Designing a minibinder against bacterial 4-carboxymuconolactone decarboxylase

Target decarboxylase: MDEKQRYAEGMQVRRAVLGDAHVDRSLENLTPFNEEFQEMITRHAWGDIWTRPGLPRHTRSLITISMLIGMNHAEELKMHLKAARNNGVTRDEIKELLMHSAIYCGIPAANAAFHLAASVWDEIGVESL

Starting binder, 89 residues: SEDDEEIRERFEDVLRQFYKRYLRRLKRSGKSAPVEFSVLYEEARQAFRNGDFAEAEEVLREMAARFGSDDDDDRELVRELFRLIARRR

Predicted structure:
């Protein structure tokens, strides 16, 4: 896969996972300082990893959220909780993930993640039943 | 050279300004950027950085035709990009 194709597929997946409005905002905020890093992420995280056929985006989203809880990366966790619906992850699945994380990440981390998830759903609109 | 590096930094700065202005126009109209615009942007940036100035010019021509505007400031950004390519060719 050439570098042009990798970037194109990476940007396509990045938008599918994170949402167009989020990506547009990130692109609006490019600076000389962060531009090469953002291009690298688009090529390698999105173009190389998220495009791999071995796991679907739904599964990759659950894995990513779980890792971010365990590593205490709250801002990135918030971003991926917002993105979860784009990847076909349901609120019930997030609840199960958070319940599971209490065992392996600890109750304080899981409790913080429950609060963050509720906050995210309030922010992005009315709950779907 | 130092001059070449300064021209490259200027090119990338002007290209980024053009890109951001396009994104802001789309935002005001409730639209999101097509993937292809970002691909052309990155292609132009890499072509110039790699010294492939014929490719950079070709890509820039496509970007201007498809994503440019009648705004005088946008037109001036495009003219500056072509001038910077010409300085390196």

The site is mostly helical. It combines the target's hydrophobic Y7, M11, L27 and L30 with its acidic D20, D24, E28, E35, E36 and E39 and its basic K4, R15 and R43. The binder faces it with helix 1, helix 2 and the loop between them. Below, residues belong to the binder unless marked as the target's. All structures and binding effects are computed estimates that await experimental confirmation.

1. Y19 in helix 1 rests on target L27 and L30, while E42 in helix 2 lies against target Y7 and E39 and pairs with target R43. Do Y to V at position 19 and E to Y at position 42 loosen the binder's hold? No, the predicted hold becomes firmer, and both substitutions are kept. V19 only grazes target L27, while Y42 lies against target K4, Y7 and E39. Removing repulsion near target E39 may help, though either substitution could be responsible.

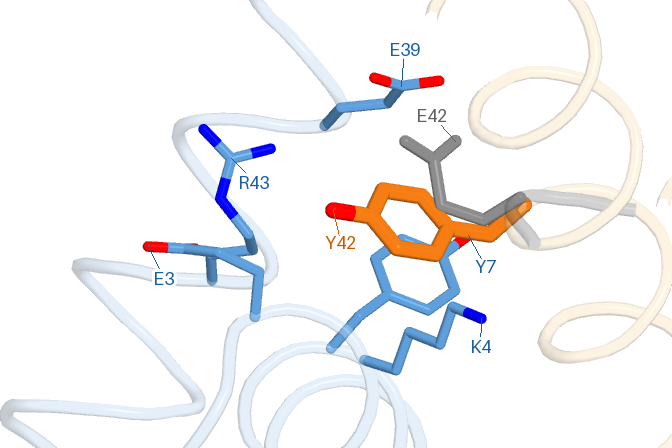
E to Y at position 42 (old side chain gray, new orange), with target E3, K4, Y7, E39 and R43 in blue. Each close-up shows one of several predicted models, with close polar atoms joined by dashes; the text follows the consensus of the predictions, so the two can differ.

2. R24 in helix 1 forms a salt bridge with target E28, and E43 in helix 2 touches target K4. Is a design with R to L at position 24 and E to S at position 43 worse than the best design so far? No, it is predicted to be about equivalent, and is not adopted. L24 has no lasting contact and S43 hardly reaches target K4, suggesting that both old contacts are dispensable.

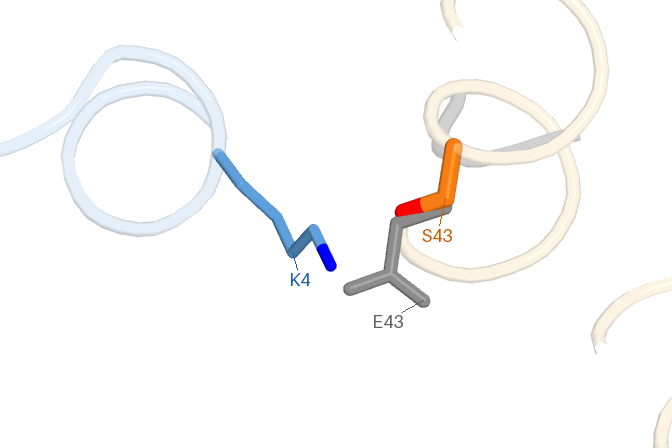
E to S at position 43, beside target K4.

3. In the loop, the A33 backbone hydrogen-bonds to target R15 and D24, while R45 in helix 2 pairs with target E35 and E39. What is expected from A to G at position 33 and R to Y at position 45? Probably greatly diminished binding. No reliable bound arrangement emerges, so contacts cannot explain it. Glycine may loosen the loop, and tyrosine removes a charge suited to acidic neighbors.

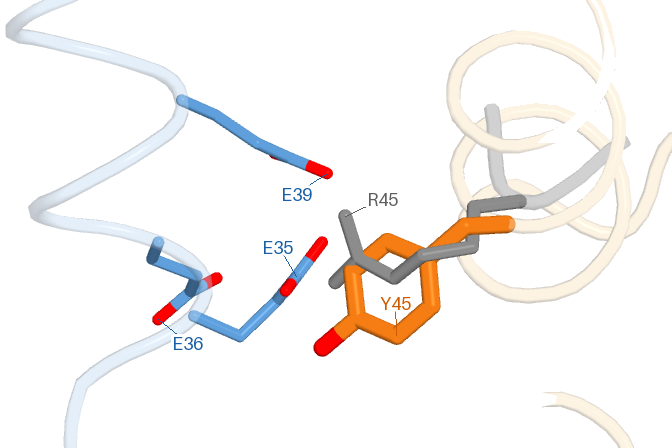
R to Y at position 45, with target E35, E36 and E39.

4. R24 and K27 in helix 1 both pair with target E28. Do R to K at position 24 and K to Y at position 27 reduce the hold? Yes, the modelled hold is reduced. K24 only brushes target E28, and Y27 finds no stable partner. Weakening both salt bridges together may be the cost.

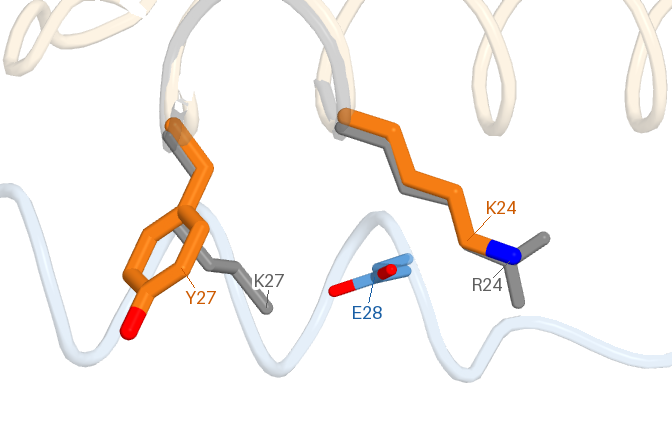
R to K at position 24 and K to Y at position 27, near target E28.

5. Y42 contacts target K4, Y7 and E39, and E55 in helix 3 pairs with target K4. Is binding worse with Y to L at position 42 and E to D at position 55? No, it is computed to be similar, and neither is kept. L42 still meets target Y7 and E39, while D55 loses the bridge. An aromatic ring therefore seems optional at position 42.

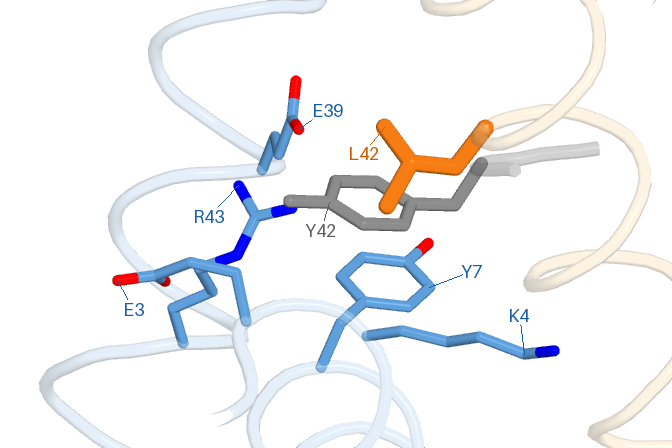
Y to L at position 42, with target K4, Y7, E39 and R43.

6. R24 pairs with target E28, while Y41 in helix 2 touches target L30 and hydrogen-bonds to target E35. What is expected from R to G at position 24 and Y to H at position 41? Probably little change in binding, so the best design so far stands. G24 loses the bridge, and H41 retains only the hydrogen bond, which may be enough there.

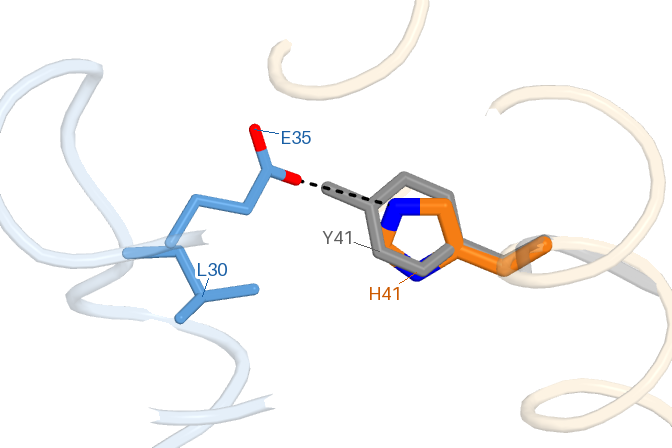
Y to H at position 41, with target L30 and E35.

7. S32 in the loop hydrogen-bonds to target D20, and R49 in helix 2 pairs with target E36. Do S to E at position 32 and R to L at position 49 weaken the hold? Yes, the predicted hold weakens. E32 puts negative charge beside target D20, and L49 loses the salt bridge. Both plausibly suit this acidic surface less well.

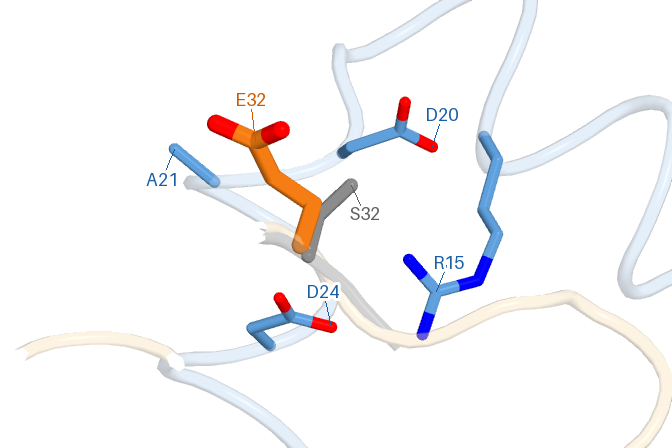
S to E at position 32, with target R15, D20, A21 and D24.

8. K27 pairs with target E28, and E55 with target K4. Is a design with K to M at position 27 and E to F at position 55 a poorer binder? No, it is predicted to be comparable, and is set aside. M27 leans on target E28, while F55 makes no lasting contact. With R24 still present, the K27 charge appears expendable.

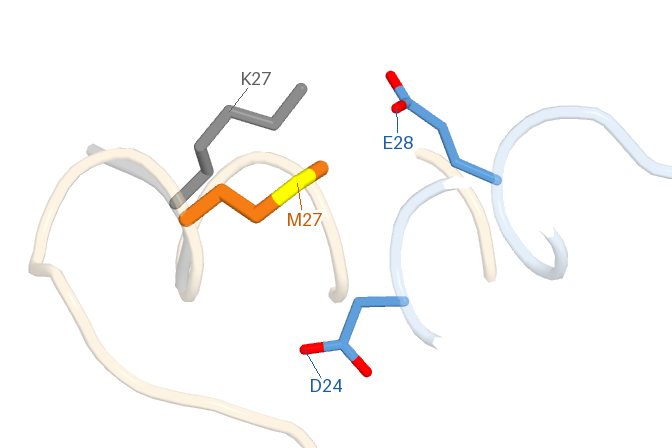
K to M at position 27, near target D24 and E28.

9. L23 in helix 1 nestles against target D24, L27 and E28, and the A33 backbone bonds to target R15 and D24. What is expected from L to R at position 23 and A to D at position 33? Probably diminished binding. R23 touches only target L27, while D33 keeps the backbone bonds. Reduced packing, or an added acid near target D24, could be responsible.

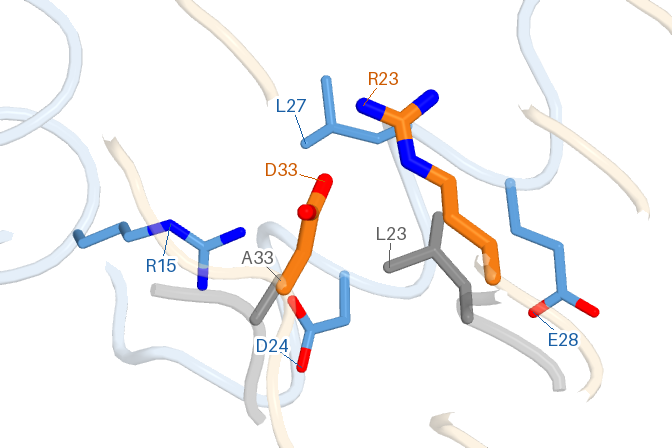
L to R at position 23 and A to D at position 33, with target R15, D24, L27 and E28.

10. L23 covers target D24, L27 and E28, and R24 pairs with that same glutamate. Do L to A at position 23 and R to E at position 24 loosen the hold? Yes, the computed hold is looser. A23 scarcely reaches those residues, and E24 has no stable contact. Alanine is probably too short, and the reversed charge may add a penalty.

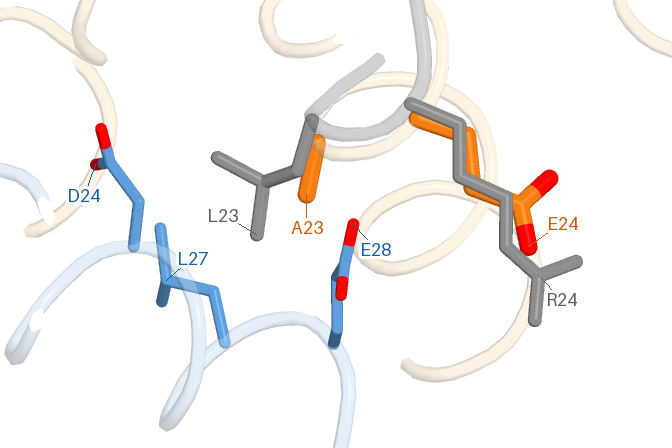
L to A at position 23 and R to E at position 24, with target D24, L27 and E28.

11. R16 in helix 1 lies along target L30, T31 and P32 and pairs with target E35, while L23 meets target D24, L27 and E28. Is binding worse with R to K at position 16 and L to Y at position 23? Yes, it is predicted to be far worse. The binder cannot be placed reliably, leaving its contacts unknown. Lysine may miss arginine's broad contact, or tyrosine may crowd leucine's space.

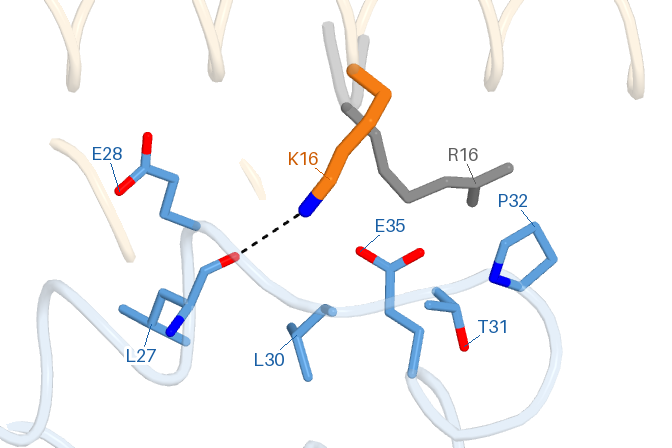
R to K at position 16, with target L30, T31, P32 and E35.

12. R24 pairs with target E28, and A33 meets target R15 and D24 through its backbone. What is expected from R to E at position 24 and A to I at position 33? Probably weaker binding. E24 loses the bridge. I33 keeps the backbone bonds and adds contact with target D24 and L27, but L23 loses touch with target L27. Isoleucine may displace it, though the charge reversal could also matter.

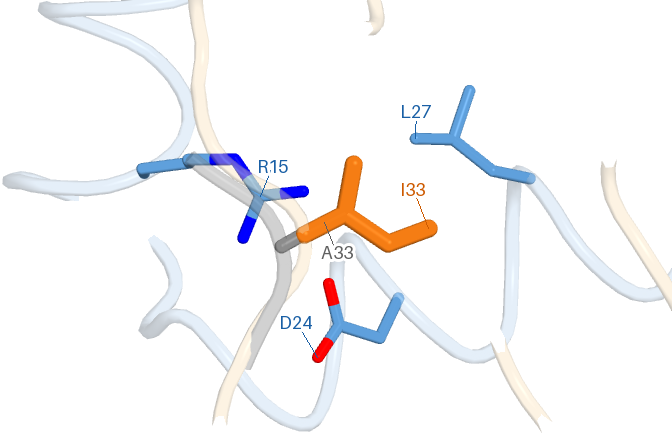
A to I at position 33, with target R15, D24 and L27.

13. In helix 2, S38 touches target M11, and R45 pairs with target E35 and E39. Do S to D at position 38 and R to K at position 45 reduce the hold? No, the predicted hold becomes firmer, and both are carried forward. D38 stays against target M11 and gains a salt bridge to target R15, while K45 preserves arginine's pairings. Y42 also gains a hydrogen bond to target R43, and R49 a bridge to target E39. The D38 bridge is a plausible cause, but is not tested alone.

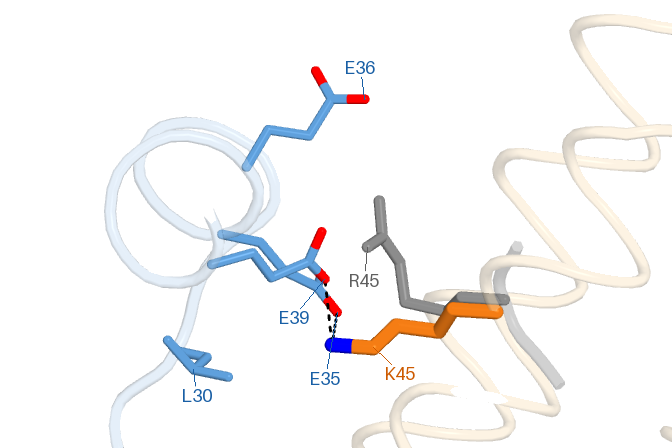
R to K at position 45, with target L30, E35, E36 and E39.

14. A33 bonds to target R15 and D24, while F37 in helix 2 has no regular target partner. Is a design with A to G at position 33 and F to L at position 37 worse than the best design so far? Yes, its modelled binding is worse. Contacts at both positions are unchanged and explain little, although R24 loses its bridge to target E28. A floppier loop or altered internal packing may contribute.

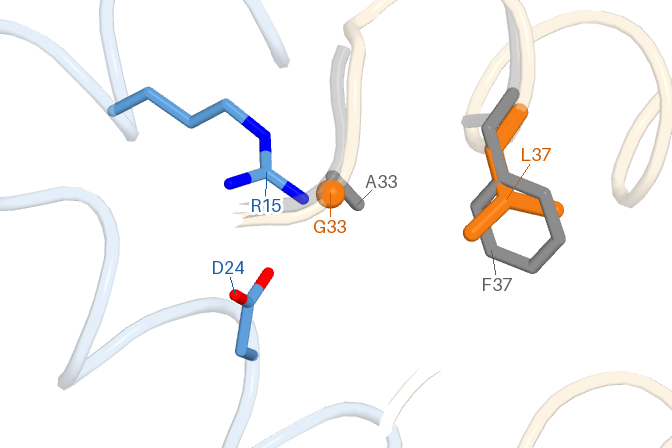
A to G at position 33 and F to L at position 37, with target R15 and D24.

15. K20 in helix 1 rests on target E28, and A33 bonds to target R15 and D24. What is expected from K to Y at position 20 and A to K at position 33? Probably much weaker binding. There is no dependable bound structure to inspect. A long side chain may fit poorly at position 33, but Y20 could share the blame.

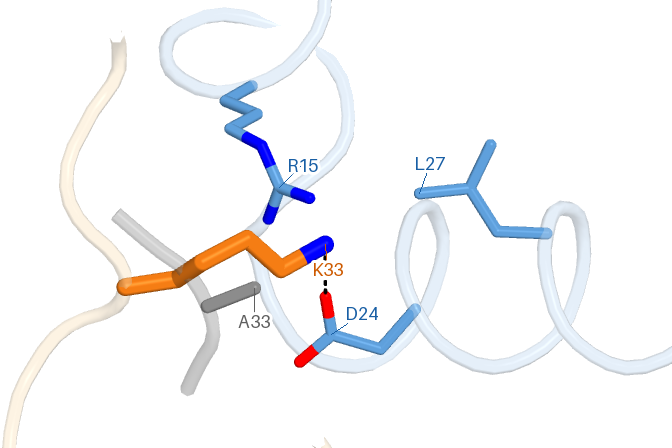
A to K at position 33, with target R15, D24 and L27.

16. A33 bonds to target R15 and D24, and K45 pairs with target E35 and E39. Do A to Y at position 33 and K to R at position 45 weaken the hold? Yes, the predicted hold drops sharply, and no trustworthy complex emerges. Earlier designs accommodate R45, so the bulky tyrosine in the loop is the likelier cause.

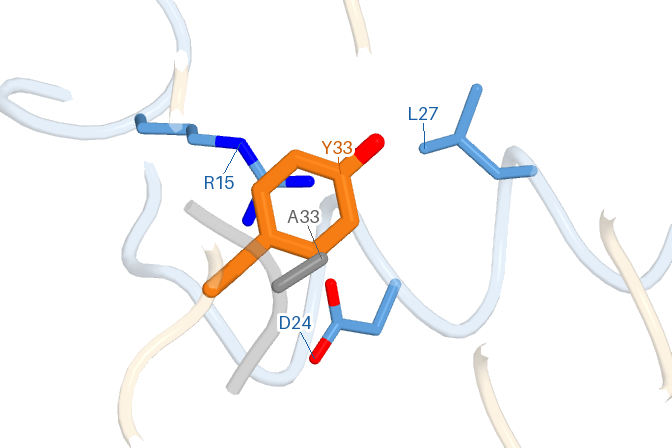
A to Y at position 33, with target R15, D24 and L27.

The best overall is design 13: SEDDEEIRERFEDVLRQFVKRYLRRLKRSGKSAPVEFDVLYYEAKQAFRNGDFAEAEEVLREMAARFGSDDDDDRELVRELFRLIARRR

It carries V19, D38, Y42 and K45, and is predicted to bind far better than the start, with a confidently modelled interface.

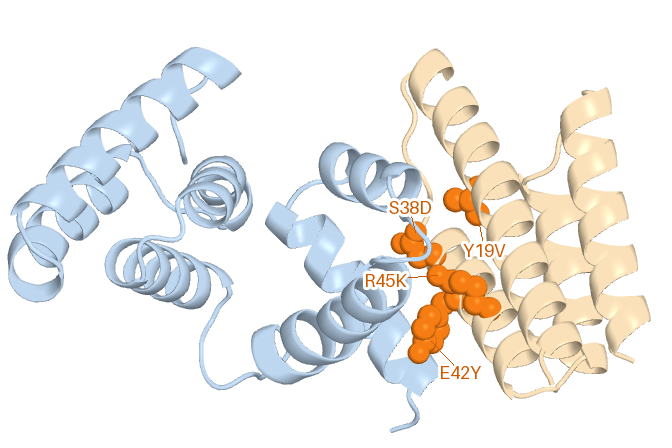
The final complex, with the target pale blue, the binder pale orange and side chains that differ from the start as orange spheres.

Against this target, the predictions favor a helix 1 with R16 along the target's L30 to P32 loop, a medium-sized hydrophobic L23 against target L27, and a positive charge at position 24 or 27 near target E28. In the binder's loop, they favor a small alanine at position 33, its backbone bonded to target R15 and D24. In helix 2, they favor an acid at 38 facing target R15, an uncharged tyrosine or leucine at 42 against target Y7, and positive side chains at 45 and 49 facing the target's glutamates. Positions 41, 43 and 55 appear more tolerant.

The predictions argue against glycine or larger side chains at 33, replacing L23, and adding acids at 24 or 32. Because the substitutions come in pairs, each of these preferences remains an inference.